Side-chain swaps in a minibinder against Endonuclease II

A phenylalanine stands out at this site on Endonuclease II, sitting in a loop just before an isoleucine-rich strand. The binder facing it was a 65-residue miniprotein. Every structure and binding change below came from computation, and none was observed in an experiment.

Target sequence: MTLEENGFTKIAELFIGDNDRIDRTFAKDPTLKHLIYAFDVDGTVAYIGQTKNLYKRMDSYANGKYWSNTNKSHIEKSEILEDAVRSGLSVSVWIKHCFKIIITTPSGSNVIADLDAEEKRYIEMFDPPLNTKLRSKK

Starting binder: SREERERRYEEIKAKILFIVQAYAPNMTARELADKLREELGDEGVHVRLVKDEDGMEEIRVSIAQ

Co-folded model of the target and the binder:
Amino acid sequence: MTLEENGFTKIAELFIGDNDRIDRTFAKDPTLKHLIYAFDVDGTVAYIGQTKNLYKRMDSYANGKYWSNTNKSHIEKSEILEDAVRSGLSVSVWIKHCFKIIITTPSGSNVIADLDAEEKRYIEMFDPPLNTKLRSKK
Amino acid sequence: SREERERRYEEIKAKILFIVQAYAPNMTARELADKLREELGDEGVHVRLVKDEDGMEEIRVSIAQ
Repeated sequence: MTLEENGFTKIAELFIGDNDRIDRTFAKDPTLKHLIYAFDVDGTVAYIGQTKNLYKRMDSYANGKYWSNTNKSHIEKSEILEDAVRSGLSVSVWIKHCFKIIITTPSGSNVIADLDAEEKRYIEMFDPPLNTKLRSKK
Repeated sequence: SREERERRYEEIKAKILFIVQAYAPNMTARELADKLREELGDEGVHVRLVKDEDGMEEIRVSIAQ
């Protein structure tokens, strides 16, 4: 099964920018909010995450290791992705927009889709190596 | 009976999940809400589109007894 078969769209390649850090091919875009994102490394889904703001989240992958409050697992993940890019591997960013869906019956309400539920579903589906060892809670 | 209603609820929930998985990648929340109304209109299902405080769109599906 592939990201495309599951409704993900490729929006960027990661590369090493002029400041010798990870950069991406997309500009700031207010529509890149409330989504599930995936990193594909040479055809393998390496990580599944969620964000309310993709532009800010990608900034943390590029620059987060220089911030005083970035957790260790995010830094480790960011370094693995950076090393992949520097080694010449293709690292791409894929996204799927998420909507919250709530079903109400006389007996109660259930949330059947939200960022947490969709992230969990795709992590279970793809079993990405960086989620198994370095799972982010955000 | 309540047992029959619970089976109907689970069937409708499964239909909703299938529709969401098939169409959400290429639709806005409004379009998806409209699609759900179209596919489930005969099931006694009411679909509303609202936003929460963070601007996240919510599709609320009410299944009447």

In the starting model, the binder's second strand paired with the backbone of target Lys100, Ile102 and Thr104. Its first helix covered target Ile101, Ile103 and Thr105, and its second helix met that phenylalanine, Phe99. Each round modified the incumbent, meaning the best design so far.

1. V61W replaced a second-strand valine whose backbone hydrogen-bonded to target Ile102 and Thr104. Its predicted affinity trailed the incumbent's. No reliable bound arrangement emerged, so crowding of the paired strands by the large indole was only a possible explanation.

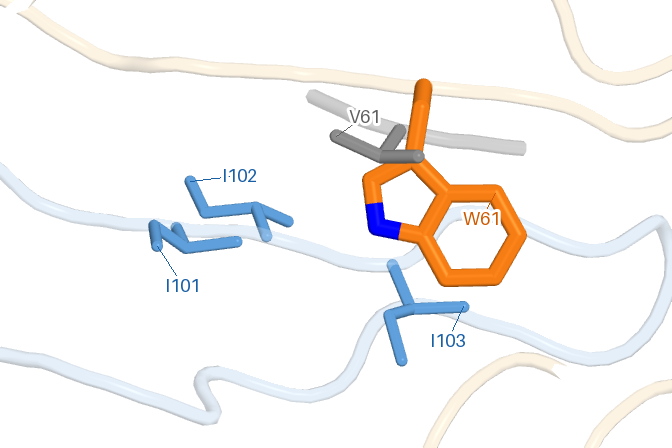
V61W beside target Ile101, Ile102 and Ile103, with the old side chain gray, the new one orange and target residues blue. Throughout, dashed lines are the polar contacts of just the one model drawn; the text counts only contacts that most of the models share.

2. V61L put leucine in place of the same strand-pairing valine. It likely left complex formation about the same, and valine stayed. Leucine kept the backbone bonds and added contact with target Ile103, suggesting room for a slightly larger aliphatic group but little reward for it.

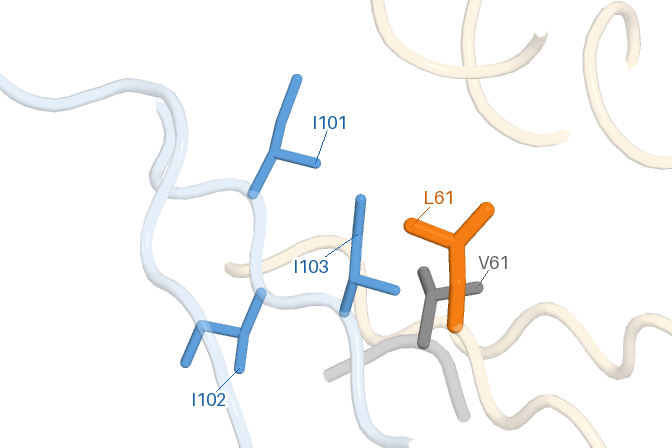
V61L beside target Ile101, Ile102 and Ile103.

3. L17E and Q21E changed two first-helix residues that had no consistent target contact. Carrying both, the design was predicted to bind more strongly and became the incumbent. Glu17 grazed target Ile112 and Glu21 grazed target Arg121, while binder Glu58 lost its salt bridge to target Lys100 and gained contact with Ile102. Negative charge may have suited this basic neighborhood, but neither swap was tested alone.

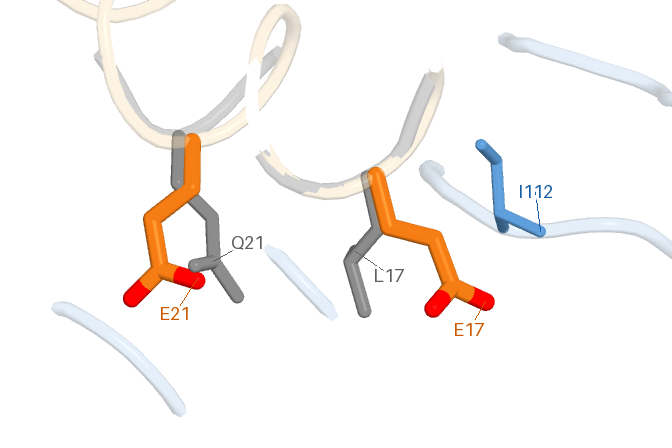
L17E and Q21E with target Ile112, the old binder overlaid on the new pose.

4. V61K introduced a charge where valine paired with target Ile102 and Thr104. The computed binding call was a large loss. The variant could not be placed with confidence. Since leucine had been tolerated, the cost may have come from holding a charged amine among the target's isoleucines.

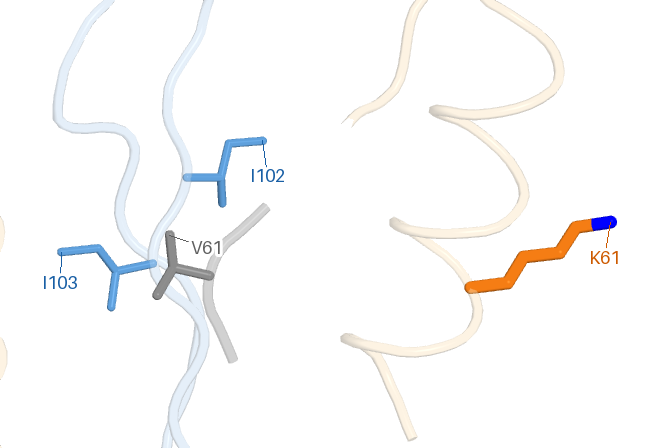
V61K overlaid on the earlier design's pose, beside target Ile102 and Ile103.

5. E21F and A29V replaced the glutamate grazing target Arg121 and a second-helix alanine resting on target Phe99. By the model's account, the pair likely diminished binding. Both positions kept their partners, while binder Lys13 gained contact with target Ile112 and binder Glu58 lost contact with target Ile102. Either the missing charge or a branched residue in a tight helical spot could have been responsible.

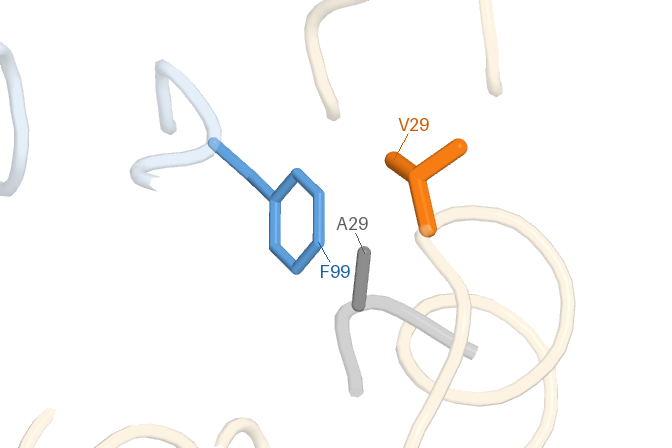
A29V beside target Phe99.

6. A24I enlarged a loop alanine that only brushed target Lys96 and Phe99. The variant gained a great deal of predicted affinity and became the incumbent. Ile24 settled against Phe99, and binder Glu21 formed a salt bridge with target Arg121. The larger hydrocarbon probably filled space beside the ring and may have steadied the neighboring helix.

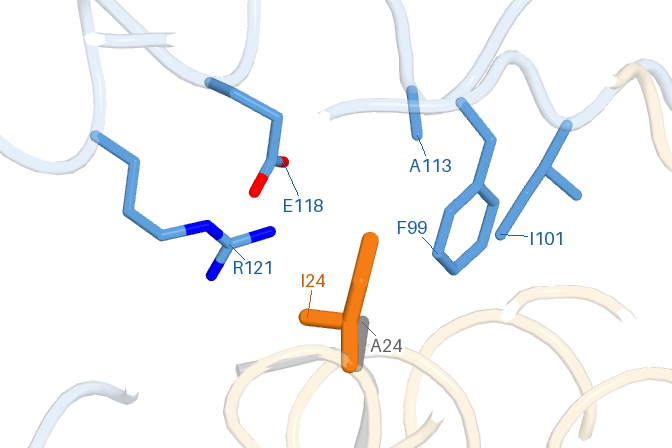
A24I among target Phe99, Ile101, Ala113, Glu118 and Arg121.

7. S62T added a methyl group to a strand serine in marginal contact with target Thr104. Modelled affinity roughly equaled the incumbent's, so serine stayed. Threonine made the same faint contact, suggesting that this side chain contributed little to the interface.

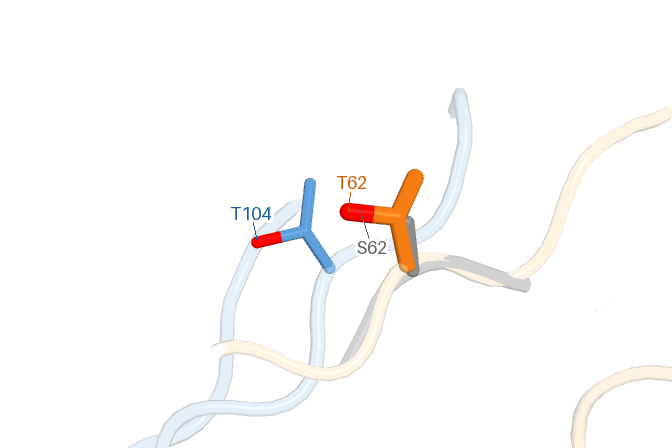
S62T beside target Thr104.

8. M56Q replaced a strand methionine nestled against target His34, Cys98, Phe99 and Leu115. The swap was predicted to disfavor complex formation. Glutamine touched target His34 and Lys100 and hydrogen-bonded to the Cys98 backbone, while binder Val20 reached target Ile112. The new bond apparently did not repay the lost nonpolar contact with Phe99 and Leu115.

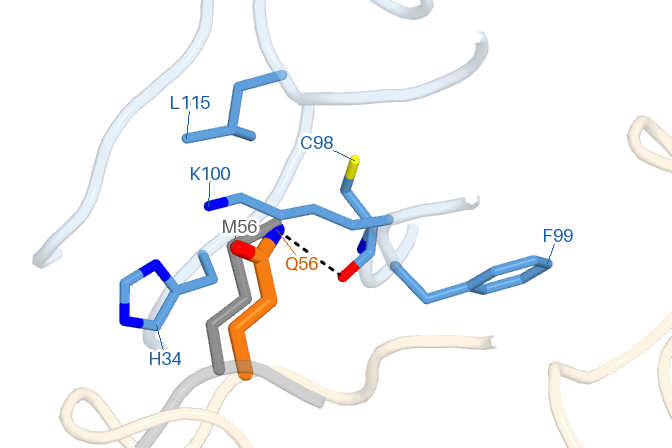
M56Q among target His34, Cys98, Phe99, Lys100 and Leu115.

9. I24H and E58V changed the loop isoleucine on target Phe99 and the strand glutamate lying against target Lys100 and Ile102. With both, the design was expected to be a weaker binder than the incumbent. The new residues kept the same partners, so the contacts did not explain the result. Histidine's polarity was one suspect, though the swaps could not be separated.

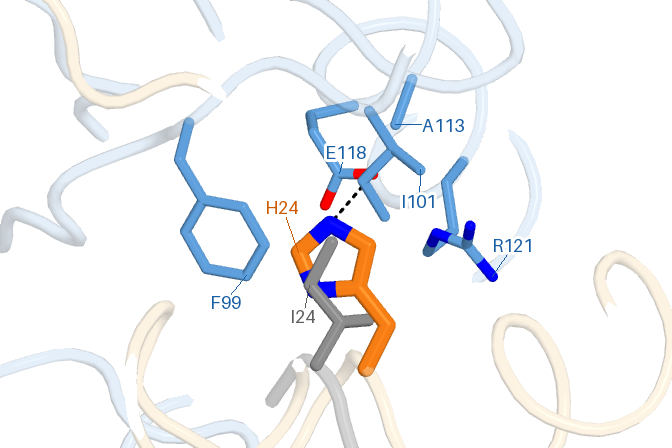
I24H among target Phe99, Ile101, Ala113, Glu118 and Arg121.

10. E58W put tryptophan where glutamate lay against target Lys100 and Ile102. The predicted binding call was a loss. Tryptophan touched the same residues, and binder Arg60 gained contact with Ile102, so no missing contact accounted for the decline. Perhaps an acid near Lys100 helped even without a steady salt bridge.

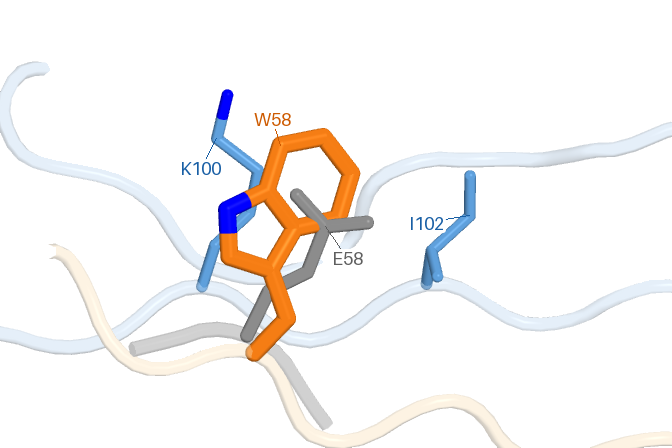
E58W beside target Lys100 and Ile102.

11. A29M lengthened the helical alanine that rested on target Phe99. According to the model, binding likely fell sharply. Methionine still touched Phe99, but binder Glu58 lost contact with target Ile102, as it had in the variant containing Val29. Extra bulk here may have nudged the binder out of its close fit.

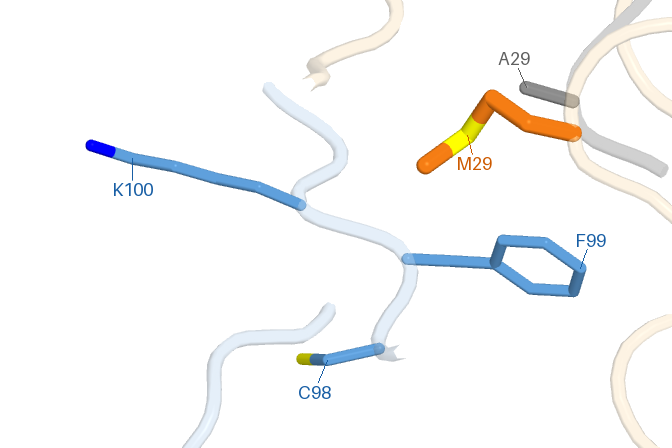
A29M beside target Cys98, Phe99 and Lys100.

12. L32M replaced a second-helix leucine that also leaned on target Phe99. The variant gained computed affinity and took over as incumbent. Met32 kept that contact, and binder Val61 now pressed against target Ile103. A flexible, unbranched chain plausibly fitted around the ring better and let the strands settle together.

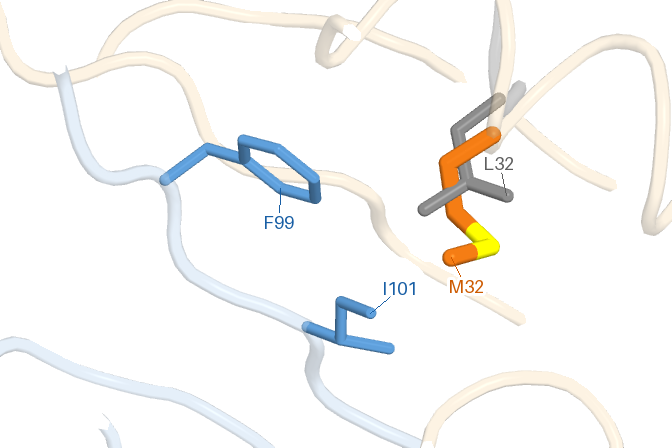
L32M beside target Phe99 and Ile101.

13. R60Q removed the charge from a strand arginine that skimmed target Ile102. Predicted affinity about matched the incumbent's, and arginine was retained. Glutamine was just as peripheral, which suggested that the positive charge mattered little here.

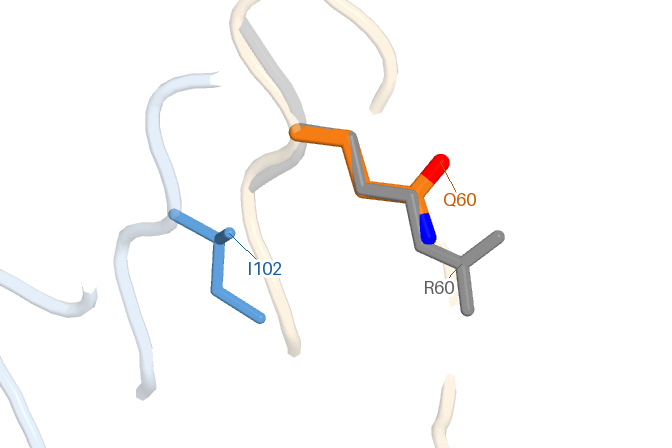
R60Q beside target Ile102.

14. V20L extended a first-helix valine seated on target Ile101 and Ile112. In the model, this likely disfavored complex formation. Leucine left both isoleucines and only grazed target Ala113, Glu118 and Arg121. Binder Tyr9 moved from target Thr105 and Pro106 to Ile103, and binder Lys13 traded its hydrogen bond with target Asn110 for contact with Ile112. The longer side chain seemed to misfit valine's niche and shift the helix.

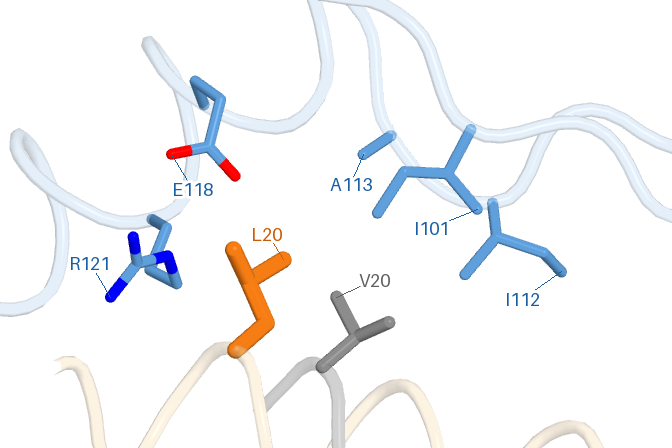
V20L among target Ile101, Ile112, Ala113, Glu118 and Arg121.

15. I24A returned the loop isoleucine on target Phe99 to alanine. Carrying it, the design was predicted to be a far weaker binder. Ala24 made no lasting target contact, and the salt bridge from binder Glu21 to target Arg121 vanished. Binder Lys13 lost its bond to target Asn110, while binder Tyr9 left target Pro106 for Ile103 and Asn110. This mirrored round 6 and supported a role for Ile24 in holding the first helix in place.

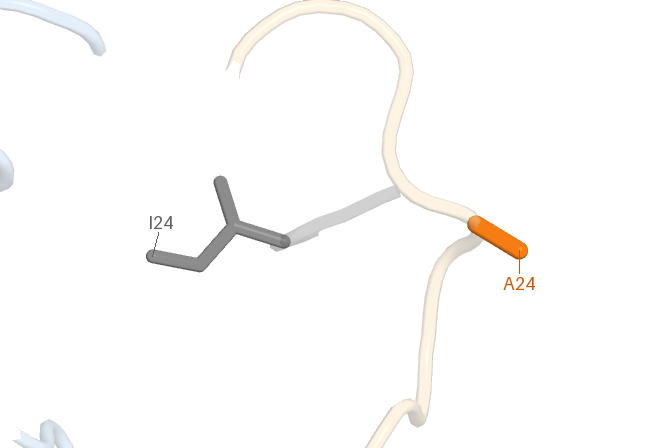
I24A with the old binder overlaid on the new pose and no target residue near enough to draw.

16. E21Y and I24H replaced the glutamate salt-bridged to target Arg121 and the isoleucine on target Phe99. The modelled binding call was a loss. Tyr21 lay against Arg121, His24 touched target Phe99 and Glu118, and binder Lys13 lost its bond to target Asn110. The rings probably substituted poorly for a charge pair and an aliphatic contact, though each swap's share remained unknown.

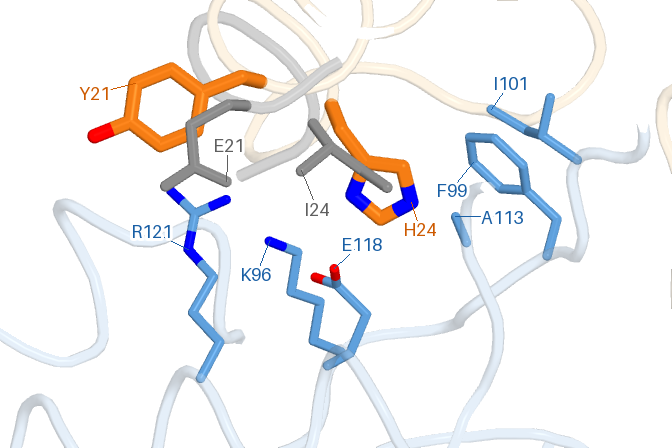
E21Y and I24H among target Lys96, Phe99, Ile101, Ala113, Glu118 and Arg121.

The best design overall was the incumbent from round 12, carrying L17E, Q21E, A24I and L32M. It was predicted to bind far better than the starting binder, with a confidently modelled interface.

Final binder: SREERERRYEEIKAKIEFIVEAYIPNMTAREMADKLREELGDEGVHVRLVKDEDGMEEIRVSIAQ

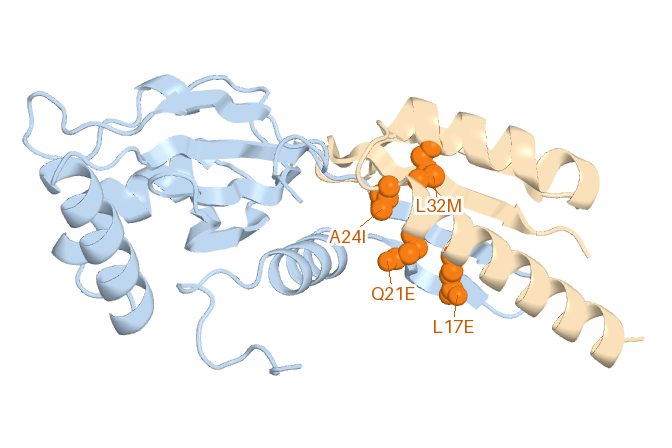
The final complex, with the target pale blue, the binder pale orange and side chains that differ from the start shown as orange spheres.

The predictions favored a binder that paired its residues 57, 59, 61 and 63 with the target strand from Lys100 to Thr104 and surrounded target Phe99 with well-fitted nonpolar side chains. On the binder, that meant isoleucine at 24, a small alanine at 29, and flexible methionines at 32 and 56. A compact valine at 20 suited the target's isoleucines, and position 61 accepted valine or leucine. Glutamates at binder positions 17 and 21 were favored as a pair, the latter reaching target Arg121, and glutamate remained the preferred residue at 58. Positions 60 and 62 tolerated the mild swaps tried.

On the same predicted evidence, the things to avoid in the binder were tryptophan or lysine at 61, extra bulk at 20 or 29, a polar replacement such as glutamine at 56, and shrinking position 24 to alanine. Histidine at 24 also looked doubtful, although it was only tried alongside other swaps.